Substitutions in a nanobody against the UPF0235 protein FHS83_001546

The nanobody covers a surface of FHS83_001546, a UPF0235 protein from Alphaproteobacteria, where β-strands lie beside the C-terminal helix and charged side chains surround a hydrophobic patch. The structures and all effects on binding described here come from computation, with no experimental measurement behind them.

Target sequence: MDETVTFHVRLTPKGGRDAVEGWETASDGSRHVKARVRAVPEDGKANAALVQLLAKTLGVPKSAIEIVAGATARLKRIEARGENLRARLEAL

Starting nanobody: QVQLVESGGGLVQAGGSLRLSCAASGRTSDIGAIGWFRQAPGKEREIVGAIDWRIGIEYYADSVRGRVTISRDYAQNTVYLQMNSLKPEDTAVYYCAANPNRRRILYRIISEYAYWGQGTQVTVSS

The predicted pose of the binder on its target:
Amino acid sequence: MDETVTFHVRLTPKGGRDAVEGWETASDGSRHVKARVRAVPEDGKANAALVQLLAKTLGVPKSAIEIVAGATARLKRIEARGENLRARLEAL
Amino acid sequence: QVQLVESGGGLVQAGGSLRLSCAASGRTSDIGAIGWFRQAPGKEREIVGAIDWRIGIEYYADSVRGRVTISRDYAQNTVYLQMNSLKPEDTAVYYCAANPNRRRILYRIISEYAYWGQGTQVTVSS
């Protein structure tokens, strides 16, 4: 059940802590993961912190996590590689 | 029962783009995932990608990653397959299908998909 999957994350930079805060339903019905990081938003610092946080949360190396769209936006498209990722993501 | 109807197929030039639609009706709360599959002449039906119905994570086959995107219109229960940078090898009948397993979803396993549309032809000219 190893797979590469894609999901969306809404990131709050300068958020006082590094945390994955679970799934949220947007007003259009779509679903995304909420996350926050202490890092400032500038020049990839929050993005690098998000990749590290997601890797730790999902139990995969940082190289298995990639922001594939939305690098300059709060809502980001994330690609992740690993085993049982659907189960790990559902549990958030 | 889930009913699925594909649309949006047609003839497109290599390098072009096309968007397919899959309208889902019936007991759509029973859907675990919607998958897009394709079958070229003389070949077996293969997964293109899938979207998890509940949490919206997406799976893509390696042969199409970076070129396709699956999305969903939640108001209309319609799933889209956006295909870009099309190649003649993408020529196939495209099917959407529903996997009713909502807990341990095996996105790429064709035998897990119980409900199928009738297909829409995509032809990519060289």

Residues are numbered sequentially along each chain, not by an antibody scheme. In the starting model, the binder's CDR2 lays Ile57 against target Val5, Phe7, Trp23, Arg86 and Leu89, with Ile55 alongside on Trp23 and Glu90. Binder Asp52, Arg54, Glu58 and Arg65 form salt bridges with target Arg86, Glu90, Arg77 and Glu79, respectively. Framework Tyr74 rests on target Gly29 and Ser30, while Ile105 and Tyr107 of CDR3 lean on Arg86. Each candidate is built on the current lead, initially this design, and compared with it.

1. Tyr107→Arg in CDR3 decreases predicted affinity. The tyrosine lies against Arg86 on the target helix, whereas the arginine finds no lasting partner, and binder Arg54 also stops packing against target Glu90. The likely cost is trading an aromatic ring, a good surface for arginine to rest on, for a second positive charge.

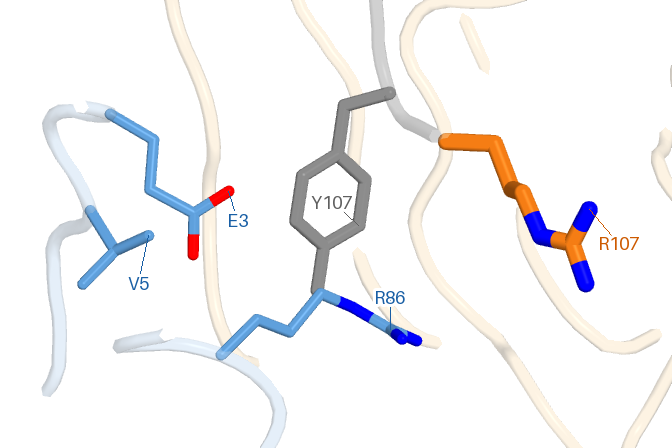
Tyr107→Arg near target Glu3, Val5 and Arg86, with the old side chain in gray, the new one in orange and target residues in blue. Throughout, dashed lines are the polar contacts of just the one model drawn; a bond that most other predictions lack is treated as absent in the text.

2. With Arg103→Tyr, also in CDR3, predicted affinity is essentially unchanged. The arginine only grazes target Arg86, and the tyrosine brushes Arg86 and Glu90 just as lightly. Binder Arg54 again loses its packing on Glu90, this time without evident cost. Position 103 looks peripheral, and the starting design remains the current lead.

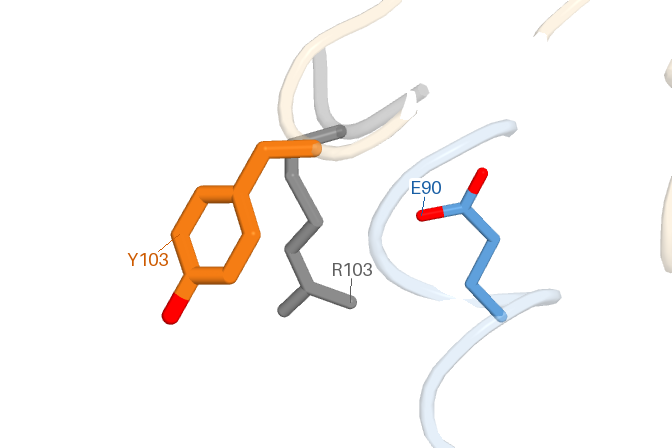
Arg103→Tyr beside target Glu90.

3. Arg54→Tyr + Ile105→Asp brings a large decrease in predicted affinity. No reliable pose emerges, so the new side chains cannot be placed. The pair removes both the CDR2 salt bridge to target Glu90 and the CDR3 hydrophobic contact with Arg86. Aspartate might seem a natural partner for that arginine, but its effect cannot be separated from the tyrosine's.

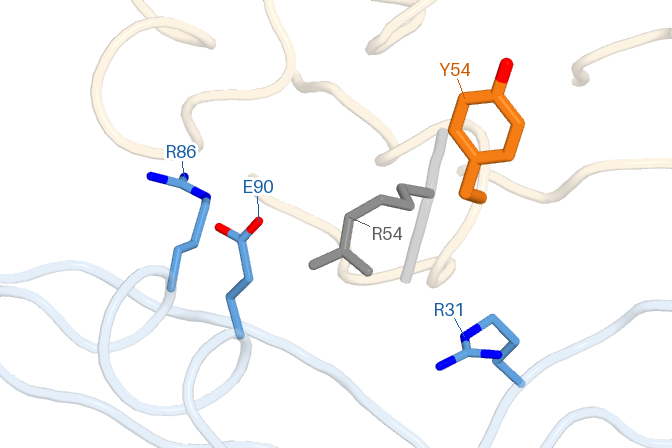
Arg54→Tyr with target Arg31, Arg86 and Glu90.

4. Predicted affinity holds about level with Arg103→Lys. Lysine keeps the positive charge and a long, flexible chain, and it skims target Arg86 much as the arginine does. A conservative exchange at such a light contact offers little to gain or lose, and it is not retained.

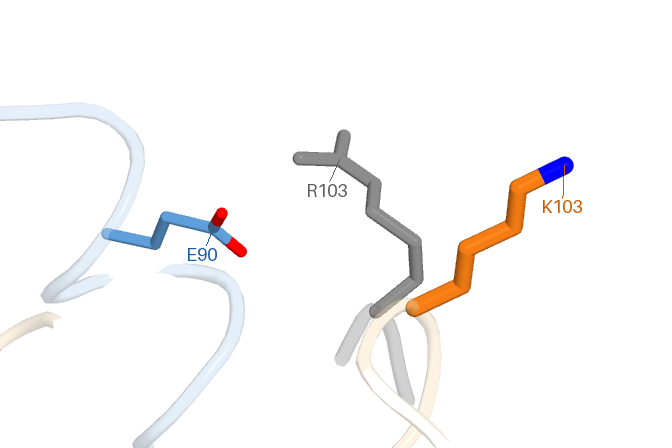
Arg103→Lys near target Glu90.

5. Glu58→Leu in CDR2 decreases predicted affinity sharply, leaving no dependable model of the complex. The glutamate makes a main-chain hydrogen bond with Thr6 on a target strand, packs against that residue and forms a salt bridge with Arg77. Leucine could in principle keep the backbone bond, so the loss probably reflects some combination of the glutamate's reach, shape and charge.

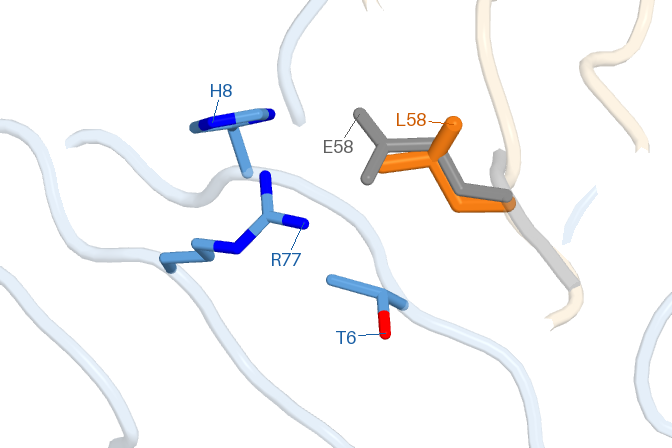
Glu58→Leu laid onto the earlier design's pose, with target Thr6, His8 and Arg77.

6. For Asp52→Asn + Arg108→Asp, the decrease in predicted affinity is large, and the binder's placement becomes uncertain. Asparagine removes the charge with which CDR2 pairs with target Arg86. In CDR3, an arginine that hardly reaches target Asp2 becomes an acid near the already acidic N-terminus. Either could be harmful, and this candidate does not distinguish them.

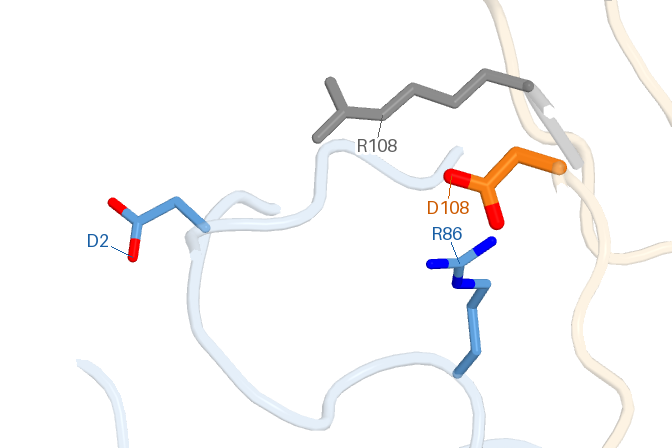
Arg108→Asp with target Asp2 and Arg86.

7. Glu58→His causes a steep decrease in predicted affinity, again without a trustworthy pose. Histidine can form hydrogen bonds, but its ring is rigid and mostly neutral. It is presumably a poor substitute for a flexible carboxylate-bearing chain that runs past target Thr6 to Arg77.

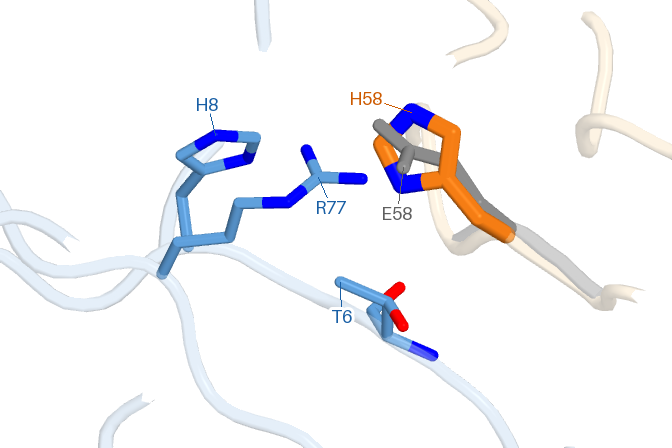
Glu58→His superimposed on the earlier design's pose, beside target Thr6, His8 and Arg77.

8. Arg54→Ser makes little difference to predicted affinity. The binder gives up its salt bridge and packing with target Glu90, and the serine only just reaches Arg31. However, the arginine also sits close to the like charges of target Arg31 and Arg86, so attraction and repulsion may roughly cancel. The current lead keeps Arg54.

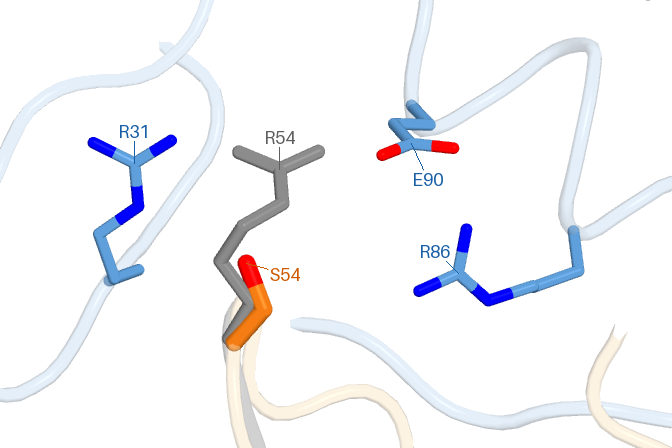
Arg54→Ser among target Arg31, Arg86 and Glu90.

9. Predicted affinity decreases with Arg103→Trp. The faint contact with target Arg86 disappears, the indole gains no stable replacement, and binder Arg54 is no longer close to target Arg31. These small shifts do not explain the result well. Since tyrosine and lysine are tolerated, tryptophan may simply be too bulky for this part of the loop.

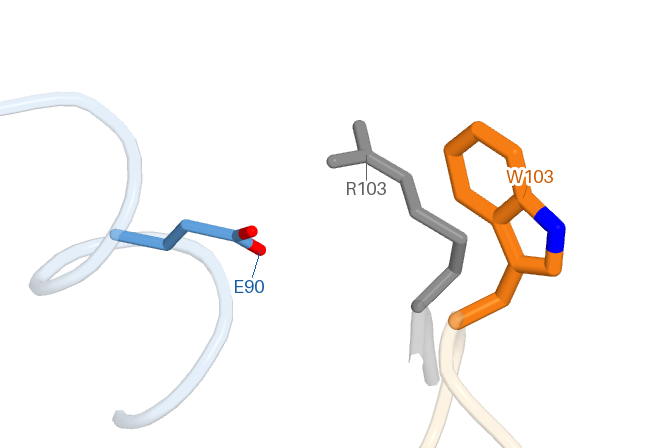
Arg103→Trp next to target Glu90.

10. Ile55→Gln + Glu58→Ser decreases predicted affinity by a wide margin and yields no credible pose. Glutamine puts a polar group where isoleucine covers target Trp23 and Glu90, and serine is too short and uncharged to bridge to Arg77. The other replacements of Glu58 suggest that the serine could be enough, so little can be concluded about the glutamine.

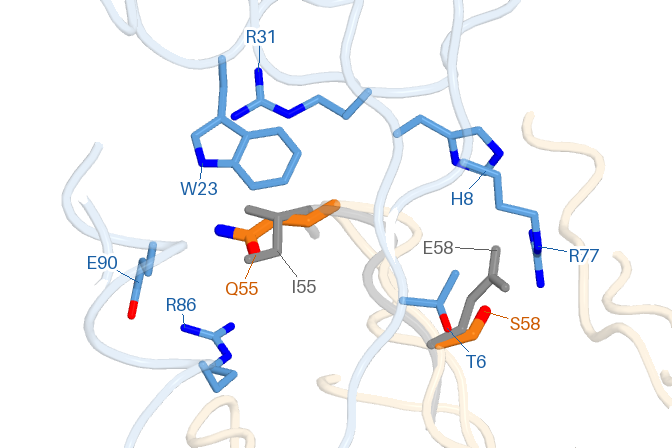
Ile55→Gln + Glu58→Ser laid onto the earlier design's pose, with target Thr6, Trp23, Arg77 and Glu90 among the residues drawn.

11. Tyr107→Phe increases predicted affinity, and this candidate becomes the current lead. The ring still lies against target Arg86, now without its hydroxyl. Binder Arg54 moves away from the like charge of Arg86 and loses its packing on Glu90, but both also happen in candidate 1, so they hardly account for the gain. More plausibly, this site prefers a wholly nonpolar ring.

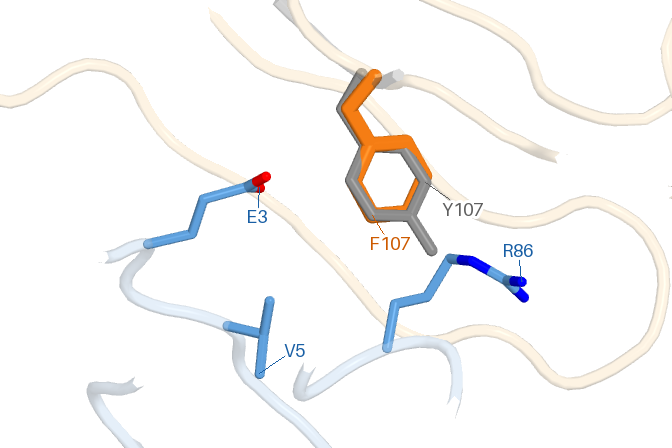
Tyr107→Phe with target Glu3, Val5 and Arg86.

12. Arg104→Glu in CDR3 decreases predicted affinity. The arginine has no persistent target contact, while the glutamate packs against Asn84 and Arg86 and hydrogen-bonds to the backbone of Arg86 and Ala87. It also brings a negative charge close to target Glu3. That repulsion, together with the cost of stripping water from a carboxylate, may outweigh the added contacts.

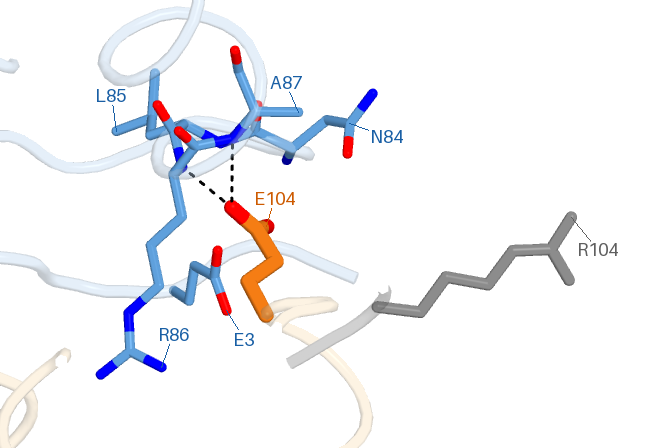
Arg104→Glu, with the old binder laid onto the new pose, near target Glu3, Asn84, Arg86 and Ala87.

13. Predicted affinity increases with Ile55→Leu + Ile105→Tyr, and both are carried forward in the current lead. Each keeps its predecessor's partners: Leu55 covers target Trp23 and Glu90, and Tyr105 lies on Arg86. Binder Phe107 now also reaches target Val5. Leucine's different branching may fit the tryptophan better, and a ring offers arginine a broader face, but neither substitution can be credited alone.

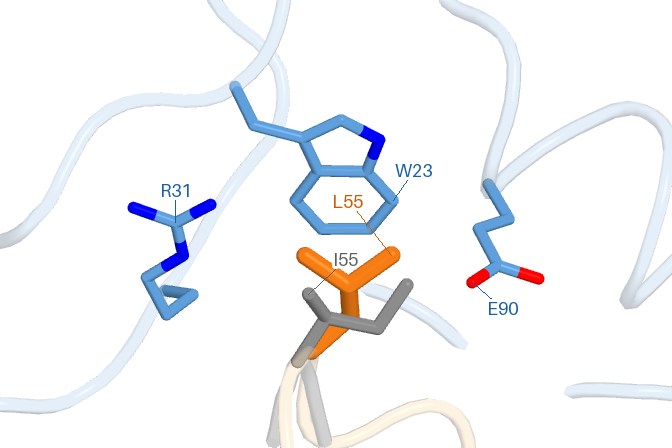
Ile55→Leu with target Trp23, Arg31 and Glu90.

14. Phe107→Tyr, restoring the hydroxyl in this new background, produces a large decrease in predicted affinity. The ring stays on target Arg86 but loses its packing on Val5 and its backbone hydrogen bond to Glu3. Binder Tyr105 leaves Arg86 and Arg108 leaves target Met1, although Arg104 picks up Asn84 and Arg86. The hydroxyl seems to fit poorly near the hydrophobic Val5, unsettling much of CDR3.

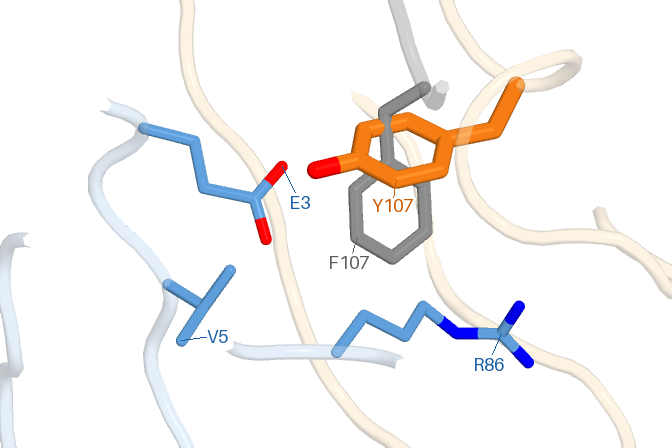
Phe107→Tyr beside target Glu3, Val5 and Arg86.

15. With Glu58→Asp, predicted affinity decreases greatly. Yet the aspartate keeps both the main-chain bond to target Thr6 and the salt bridge to Arg77, and it exchanges packing on Thr6 for a further hydrogen bond. Those contacts do not explain so large a loss. Charge alone is evidently insufficient, and glutamate's extra methylene may let both interactions form without strain.

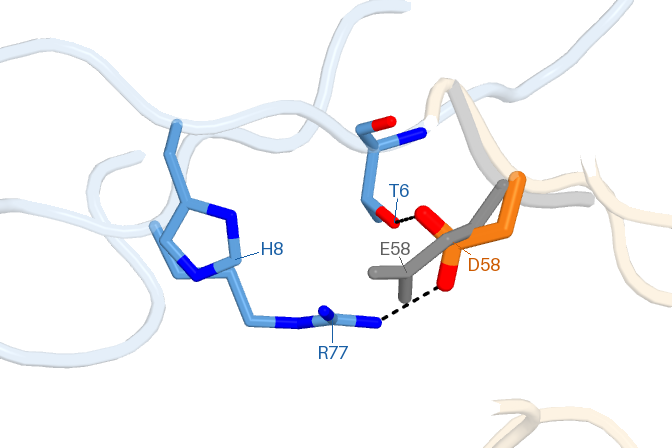
Glu58→Asp with target Thr6, His8 and Arg77.

16. Arg108→Gly increases predicted affinity and is adopted into the current lead. The arginine's packing on target Met1 gives way to a backbone hydrogen bond from the glycine to Glu3. Binder Tyr59, Leu106 and Phe107 all gain packing on Glu3, while Glu58 loses its packing on Thr6. Glycine's small size and flexibility probably let CDR3 settle closer to the target's first strand.

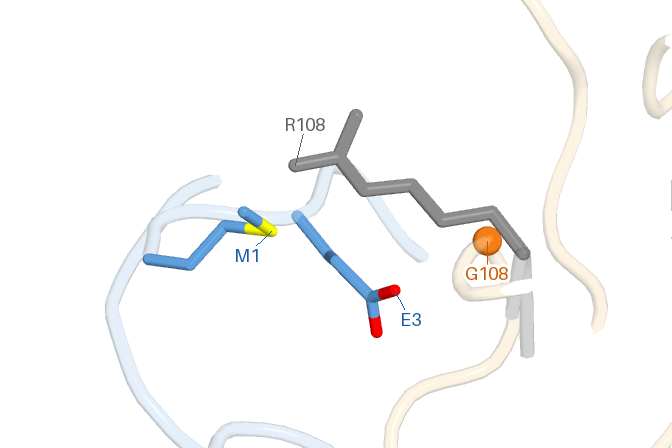
Arg108→Gly near target Met1 and Glu3.

17. Leu55→Pro leads to a large decrease in predicted affinity. The packing on target Trp23 and Glu90 is gone, and proline makes only a glancing contact with Arg31. The binder's Arg54 salt bridge to Glu90 and Gly108 bond to Glu3 also break, while Asp52 ends up near the like charge of Glu90. Proline's constrained backbone probably distorts CDR2, besides leaving the tryptophan uncovered.

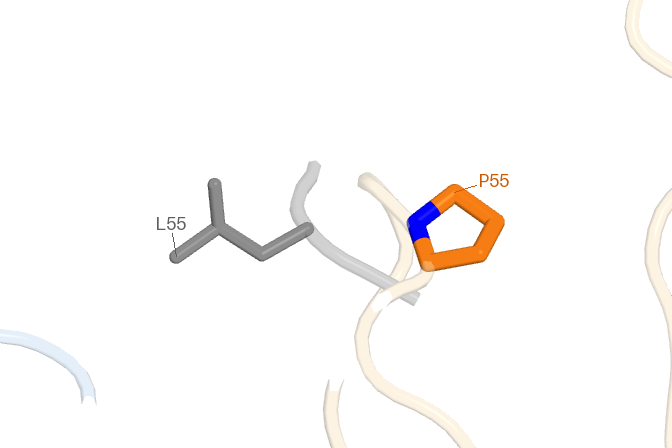
Leu55→Pro, with the old binder laid onto the new pose and no target residue close enough to be drawn.

The best design overall is candidate 16, which carries Ile55→Leu + Ile105→Tyr + Tyr107→Phe + Arg108→Gly. Its predicted affinity is far higher than that of the starting nanobody, and its interface is modelled with confidence.

Final nanobody: QVQLVESGGGLVQAGGSLRLSCAASGRTSDIGAIGWFRQAPGKEREIVGAIDWRLGIEYYADSVRGRVTISRDYAQNTVYLQMNSLKPEDTAVYYCAANPNRRRYLFGIISEYAYWGQGTQVTVSS

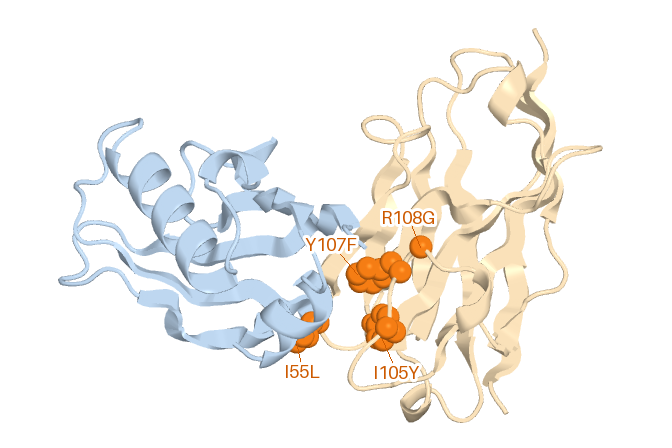
The whole final complex, with the target in pale blue, the binder in pale orange and the side chains that differ from the start as orange spheres.

On this target, the predictions favor aliphatic CDR2 side chains over the hydrophobic patch: leucine at binder position 55 on Trp23, and isoleucine at 57 on Val5, Trp23, Arg86 and Leu89. At 58 they favor glutamate specifically, joining target Thr6 through the backbone and Arg77 through the side chain. Binder Asp52 and Arg65 maintain salt bridges to target Arg86 and Glu79, though neither is varied alone, and Ile57 is never varied. Position 54 accepts serine despite the loss of its salt bridge.

In CDR3, the predictions favor phenylalanine at 107 against target Val5 and Arg86, and glycine at 108 so that the backbone can reach Glu3. Tyrosine at 105 fits against Arg86, although it is only assessed together with Leu55. The choices to avoid in the binder are proline at 55, replacement of Glu58 even by aspartate, tryptophan at 103, glutamate at 104 near the target's Glu3, and a hydroxyl or positive charge at 107.